The target is phosphatidylinositol-4-phosphate 5-kinase from Faecalibaculum, possibly just one domain of it.

Target sequence: MEQKQYGKSWYPDGALEFAGFWSDGMANGEGCLYYRDGITIQYDGTFRNNAFHGFGRSYRSDGSLHYEGVWNQDRPHERGTYYFADGKTVWYEGSLSFEKREGYGCLYREDGTLEYAGQWKNDRRHGQGRLYHTDGRTVIYEGRFEHGFRHGYGRSYWIDGTRISEGNWCCDVLDGFGILYDEQGENVIYDGQLFNGVRRGSGISFLPDAIPEYEGEWDWNAKNGQGTLFHENGTIRYEGGFSNDSYHGFGREYTDTGELMYAGLWEQGVRIDAAS

Starting minibinder sequence: KTRILMTFRLNPETGKFELIQFIKAGPDKDAKVEPEKEDNKVKIKVGDKDAEVIVTLEEDGSVSVKLNGKEVELTVDSDQGNVLIESDDDLELE

Folding the sequences together gives this model.
Amino acid sequence: MEQKQYGKSWYPDGALEFAGFWSDGMANGEGCLYYRDGITIQYDGTFRNNAFHGFGRSYRSDGSLHYEGVWNQDRPHERGTYYFADGKTVWYEGSLSFEKREGYGCLYREDGTLEYAGQWKNDRRHGQGRLYHTDGRTVIYEGRFEHGFRHGYGRSYWIDGTRISEGNWCCDVLDGFGILYDEQGENVIYDGQLFNGVRRGSGISFLPDAIPEYEGEWDWNAKNGQGTLFHENGTIRYEGGFSNDSYHGFGREYTDTGELMYAGLWEQGVRIDAAS
Amino acid sequence: KTRILMTFRLNPETGKFELIQFIKAGPDKDAKVEPEKEDNKVKIKVGDKDAEVIVTLEEDGSVSVKLNGKEVELTVDSDQGNVLIESDDDLELE
């Protein structure tokens, strides 16, 4: 096995190309590879048979640091840090598979704030992760990602850290079954179907302390279709049709003791069959 | 009070933002909202007042959001081109 020896190579025009250790006619061990100007470092670190390997740093042609970490066969691999164009601000830090973000890692904004922490697959957010507010500290979403989107089960939060929702996400929006909290994040106000964050389909709304308010059909955040509205004591207040939160079509209205008050037609919350 | 979260996504084919999500929390008596997806605009109604939200991609690549002409706080998900905007019923409607 040939011992490693320090040596240099040059570009055809005479500019320095490489300075470092050689064995068997190949770069092996520590070395520096230069750009065509012979001055600006392209890579500084470990080589194996002429390839970037082990720990090393690569630089852009303007001298800014691009990547620092582990290399395999000339490609970032295993773990490392990518930098923004200034060569100082971290863009990504974490696991890598042949230059692609893969496994656990953190993504940062140009101002240095944390944007995402979680799993990656093929350069896309995937699996469990957290998305952060521009302050870099407040979680605004935690849950599943797929192909870069919030997708699957997740929880969302206001910028003050209070709860908004939890449930099914599809392509960055609440879509499917989910729970919405009140403005203080303390009580569930809705449990049911959601479409792009809007109450639509079947669902149950609640008063404080999980007291049912309405169970039935919804459209665009309004009671719409067939449903049941409850008195605070849990007895039926009204059962029948709704249009845009108002009693509509045929419906039955009851006292809080269960006595029938009216059975008939409604329009815009007004009984139609009332005689003058 | 009523709190609202709106999510806009940049459409790369048009260069315009589209409302993709609207979440409302709080008393139903305070708000009814009908978004209008015209020219990066959404109209919201809080109580008996109306408000207009405009999301603009500026020439320098930054994003500005105005509620009835006033700048508002936003969160950017740069990976997907999403902009998240929170509002409540304390907003001044002019």

Every structure and outcome here is a computed view of the interface, not a laboratory measurement.

Would swapping the starting design for the I23F+E34D+Q80T variant improve our hit against the target?

Prediction: No, it is a lateral change. On binder strand 2, Phe23 keeps isoleucine's contacts with target Ile164, Leu174 and Gly197 and adds Ser165, Trp169 and Leu180. In a binder loop, Thr80 stays against target Phe149 but loses glutamine's hydrogen bond to the Gly148 backbone. Binder position 34 makes no lasting contact either way. Gains and losses may cancel.

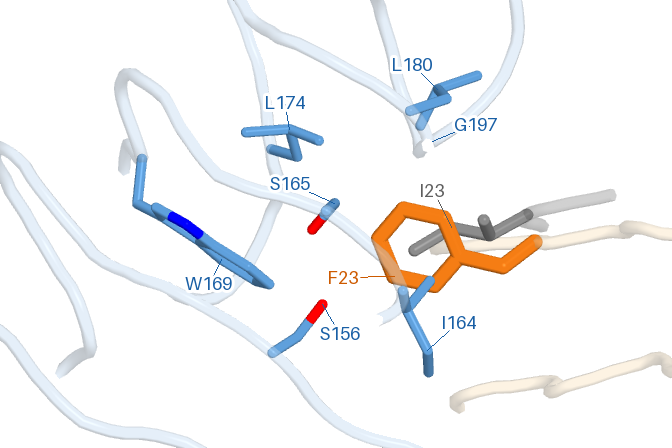
I23F near target Ile164, Trp169 and Leu174, with the old side chain gray, the new one orange and target residues blue. Throughout, dashed lines are the polar contacts of just the one model drawn; only those that persist from model to model count as bonds in the text.

Would R3I+A25H hurt the binder's predicted grip?

Prediction: Yes, severely. Arg3, on binder strand 1, normally lies against target Trp158, forms a salt bridge with Asp160, and hydrogen-bonds to Thr162 and the Glu183 backbone. Isoleucine cannot make those polar contacts, and histidine may crowd the spot where binder Ala25 grazes target Trp158 and Tyr181. The variant has no reliable placement, so both explanations are inferences.

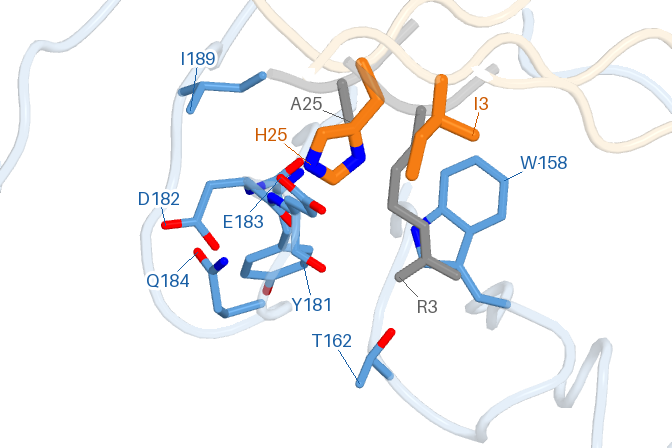
R3I and A25H with target Trp158, Thr162, Tyr181 and Glu183.

Does A25K+S78R make this a better binder?

Prediction: No, a much worse one. Binder Lys25 reaches further than alanine, hydrogen-bonding to the backbones of target Ile164 and Tyr181. Binder Arg78 trades serine's hydrogen bonds with target Glu115 for salt bridges to Glu110 and Glu115. These favorable-looking contacts do not explain the drop, though either position may need a small residue.

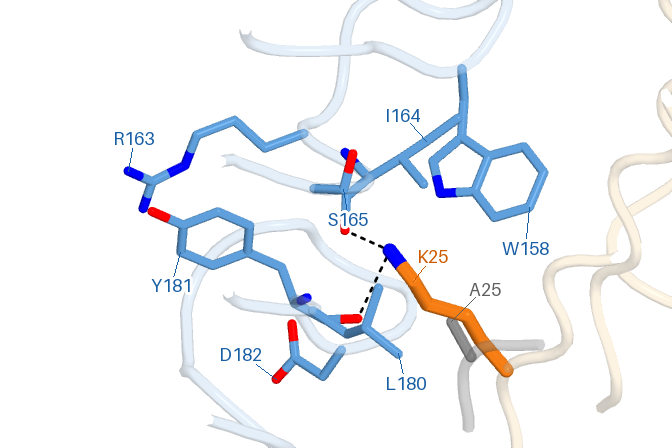
A25K with target Trp158, Ile164 and Tyr181.

Would replacing the starting design with I23F+K24G+Q80S be a step forward?

Prediction: No, a step sideways. Binder Phe23 again spreads onto target Trp169 and Leu180. Next to it, Gly24 loses the backbone hydrogen bond that Lys24 makes to target Arg199, while binder Ser80 gives up glutamine's hold on target Gly148 and Phe149. In neither combination does the larger hydrophobic side chain at 23 bring a net gain.

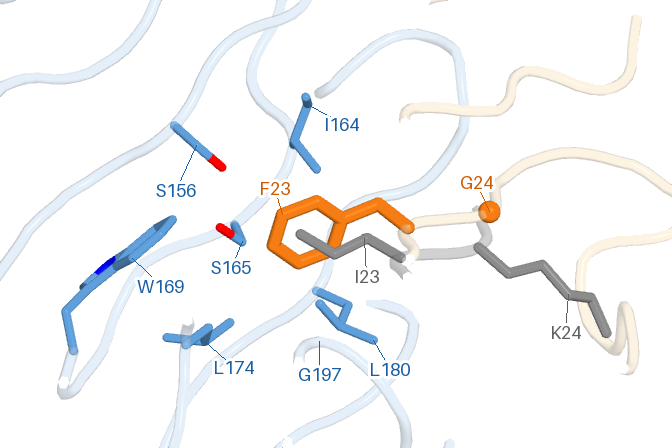
I23F and K24G with target Ile164, Trp169, Leu174 and Leu180.

Would K24S+S87L weaken the modelled binding?

Prediction: No, it would improve it, and this becomes the best design so far. Binder Ser24 loses the backbone bond to target Arg199 and only brushes Asn221. Position 87, on binder strand 8, has no lasting target contact before or after. Elsewhere, binder Ala25 settles against target Glu183, and binder Thr75 against target Thr134. The mutated residues' own contacts do not explain the gain; a subtle shift in fit might.

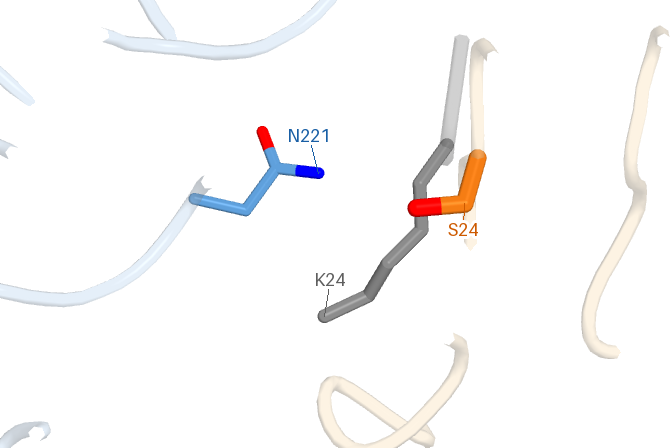
K24S with target Asn221.

Does adding R9M+I20Q+D79R give a better binder?

Prediction: No, a worse one. Binder Met9 loses arginine's salt bridge to target Asp172 and hydrogen bond to the Cys171 backbone. Binder Gln20 loses isoleucine's hydrophobic contact with target Val173. In the binder's loop, Arg79 abandons aspartate's partner, target Arg125, and pairs with Glu115 instead. Charge repulsion plausibly drives that move, but any of the three mutations could contribute to the decline.

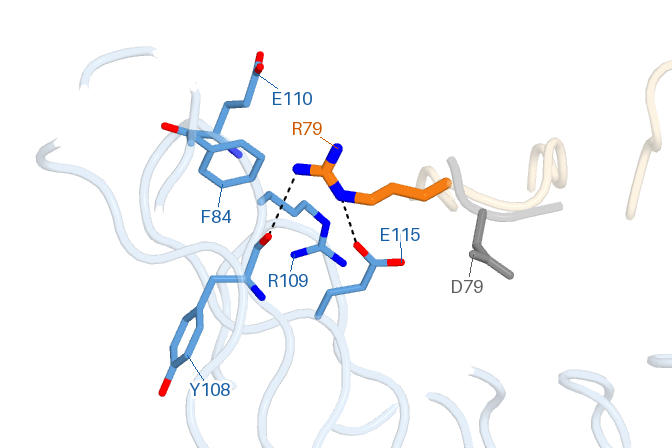
D79R with target Phe84, Tyr108 and Glu115, the old binder overlaid on the new pose.

Would swapping the best design so far for its D30K+D79E+N82L variant improve our hit?

Prediction: Yes, an improvement, and all three mutations carry forward. Binder Glu79, one carbon longer than aspartate, forms a salt bridge with target Arg101 instead of Arg125 and lies against Leu107, Trp120 and Arg125. Binder Leu82 rests on target Asp172, whose hydrogen bond passes from binder Asn82 to Gln80. Binder position 30 stays clear of the target. Glutamate's reach is an attractive explanation, though it is not tested alone.

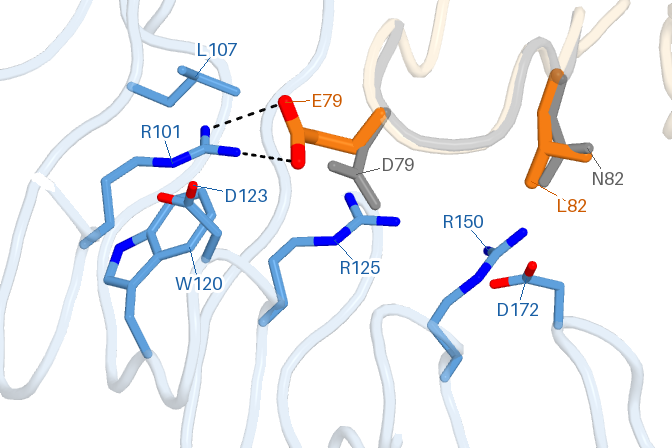
D79E and N82L with target Arg101, Leu107, Trp120, Arg125 and Asp172.

Would F22K+G26Q+E79P loosen the predicted hold on the target?

Prediction: Yes, greatly. Binder Phe22 joins backbone to backbone with target Asn196 and rests on Val198 and Trp220; lysine loses all of this. Binder Pro79, short and uncharged, forfeits the salt bridge to target Arg101 and the surrounding packing. Binder Gln26 gains a hydrogen bond to target Glu183, apparently too little to offset damage at two separate patches.

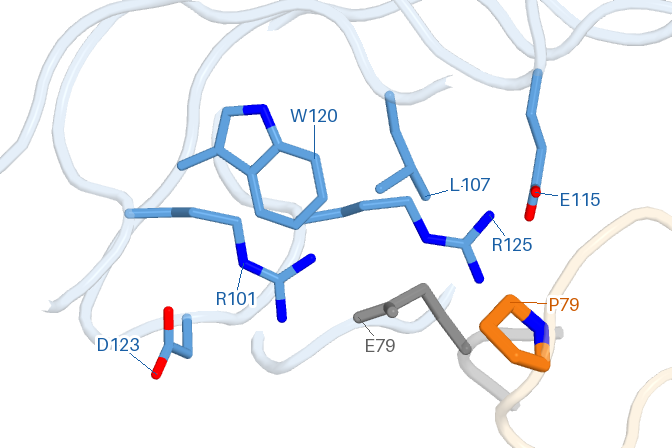
E79P with target Arg101, Leu107, Trp120 and Arg125.

Does A25S+T75S+L84F make the binder better?

Prediction: No, it is about the same. Binder Ser25 grazes the target much as alanine does, consistent with a small residue fitting here. On binder strand 7, Ser75 hydrogen-bonds to the target's Thr134 backbone in place of threonine's partner, His133. Binder Phe84 sits against target Leu131, Ile140 and Arg150, where leucine makes only glancing contact, yet the extra packing yields no net benefit.

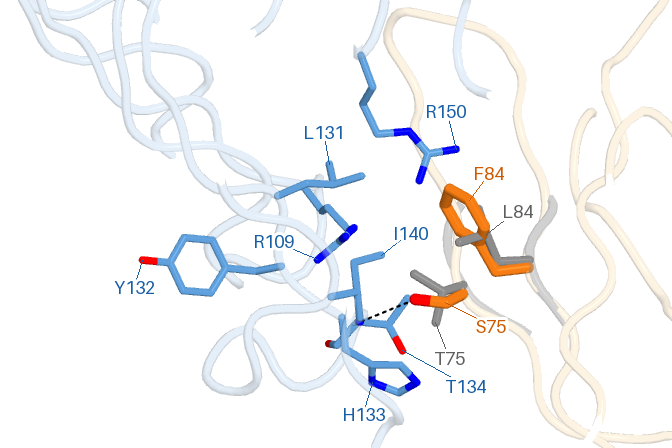
T75S and L84F with target Leu131, His133, Thr134, Ile140 and Arg150.

Would trading the best design so far for its R3E+L5V+T75A variant be an advance?

Prediction: No, a major setback. Binder Glu3 still touches target Trp158, but loses arginine's bonds to Asp160, Thr162 and the Glu183 backbone, and brings a negative charge close to Glu183. Binder Val5 keeps leucine's contact with target Trp158, while binder Ala75 has no hydroxyl to bond with target His133. Charge reversal beside an acidic patch is the likeliest cause.

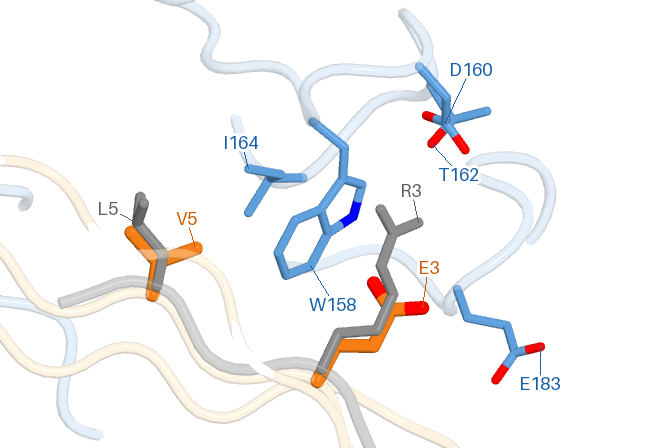
R3E and L5V with target Trp158, Asp160, Thr162 and Glu183.

Would K1G+I4V+E79K hurt the expected binding?

Prediction: Yes, it would weaken it. Binder positions 1 and 4 only skim the target, before and after. Binder Lys79 leaves glutamate's site among target Arg101, Leu107, Trp120 and Arg125, and nearby binder Asp77 loses its salt bridge to target Arg125. As with arginine at 79, a positive charge seems ill suited to this basic patch.

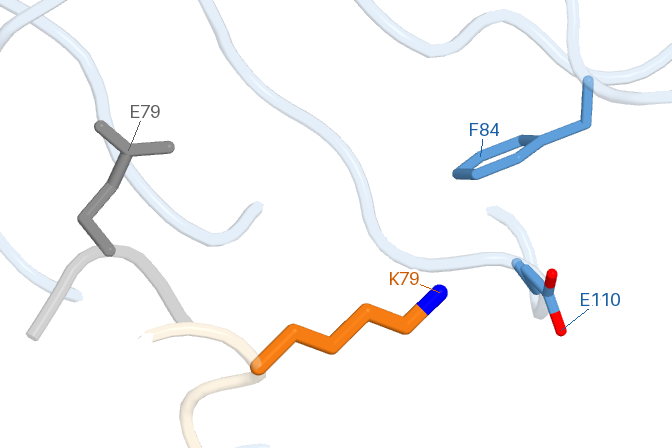
E79K with target Phe84 and Glu110, the old binder overlaid on the new pose.

Does P27N+Q80L+L82N produce a better binder?

Prediction: No, it is little different. Binder Leu80 keeps contact with target Phe149 but cannot hydrogen-bond to Asp172 as glutamine does; the restored binder Asn82 supplies that bond instead. Binder Asn27 loses only proline's faint contact with target Glu183. The two polar partners appear interchangeable, and Leu82 seems dispensable in this combination.

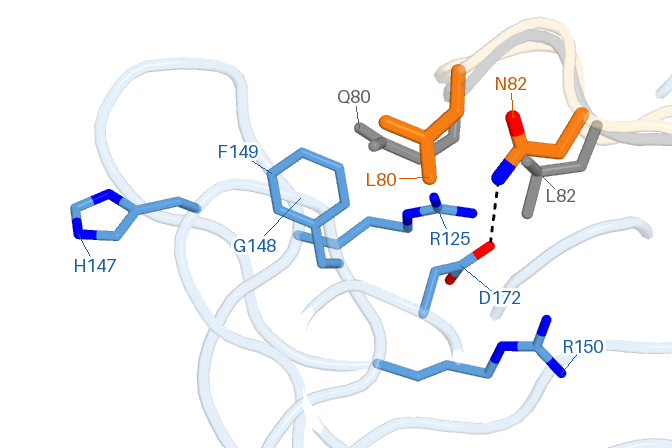
Q80L and L82N with target Gly148, Phe149 and Asp172.

Would swapping the best design so far for its K1R+Q21L+F22Y variant improve our hit?

Prediction: No, it is a severe setback. Binder Gln21 normally hydrogen-bonds to the backbone of target Leu174, which a leucine side chain cannot do. Tyrosine adds a hydroxyl where binder Phe22 meets target Val198 and Trp220, perhaps disturbing the fit. Binder Lys1 is peripheral, making strand 2 the likelier source of trouble, but no dependable pose emerges to confirm this.

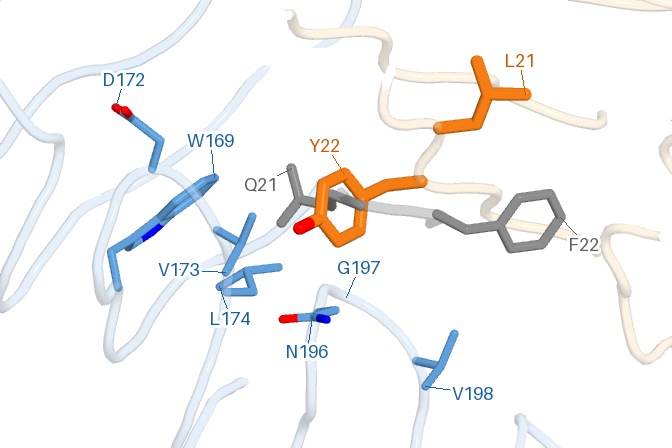
Q21L and F22Y with target Val173, Leu174, Asn196 and Val198, the variant overlaid on the earlier design's pose.

Would K32P+D77E+E86M weaken the predicted grip?

Prediction: No, binding should hold steady. Binder Glu77 keeps aspartate's salt bridge to target Arg125, adds one to Arg150 and is no longer close to the like-charged Glu115. However, binder Glu79 slips off target Leu107 and Trp120. Binder Pro32 has less contact with target Trp220 than lysine does, and binder Met86 keeps glutamate's packing on target Trp158 and Ile159 without the hydrogen bond. These effects may balance.

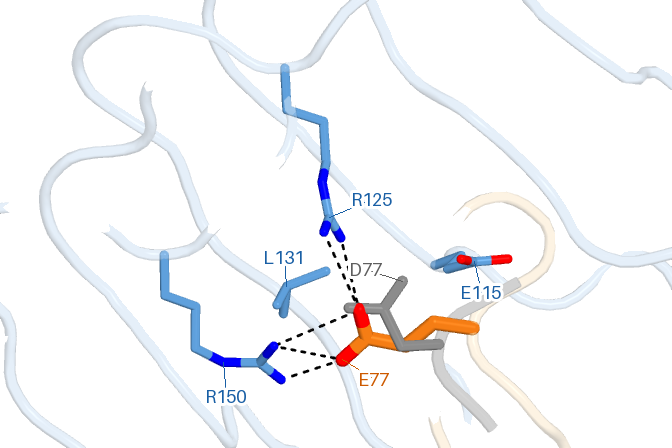
D77E with target Glu115, Arg125, Leu131 and Arg150.

Does K29S+T75S make this a better binder?

Prediction: No, it is much the same. In a binder loop, Ser29 brushes target Arg199 and Asn221, where lysine has no lasting contact. Binder Ser75 retains the hydrogen bond to target His133 but loses threonine's packing on His133 and Thr134. Threonine's methyl group seems to matter little.

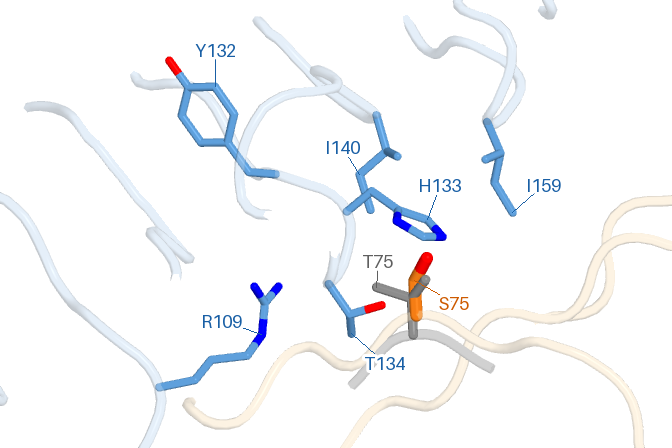
T75S with target Arg109, His133 and Thr134.

The best design overall comes from the seventh trial and carries K24S+D30K+D79E+N82L+S87L. It is predicted to bind better than the start, with a confidently modelled interface.

Final sequence: KTRILMTFRLNPETGKFELIQFISAGPDKKAKVEPEKEDNKVKIKVGDKDAEVIVTLEEDGSVSVKLNGKEVELTVDSEQGLVLIELDDDLELE

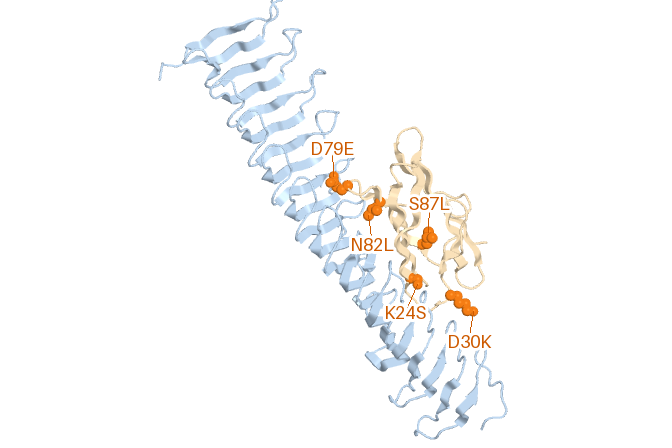
The whole final complex, with the target pale blue, the binder pale orange and side chains that differ from the start as orange spheres.

Because every trial combines mutations, preferences at single positions remain inferences. The predictions favor keeping binder Arg3 against target Trp158 and the acidic patch around Asp160 and Glu183, and binder Arg9 paired with target Asp172. On binder strand 2, they favor Gln21 bonded to the target's Leu174 backbone, Phe22 against target Val198 and Trp220, and hydrophobic side chains at 20 and 23.

At the binder's other end, they favor a small hydroxyl residue at 75 beside target His133, an acid at 77 facing target Arg125, and serine at 78 bonded to target Glu115. Binder position 79 does best with glutamate reaching target Arg101, and either 80 or 82 can supply a hydrogen bond to target Asp172.

The predictions argue against replacing binder Arg3 or Phe22, putting a large residue at 25, or placing a positive charge or proline at 79. Extra contact alone is a poor guide, since variants with phenylalanine at binder position 23 or 84 touch more of the target without any gain in predicted binding.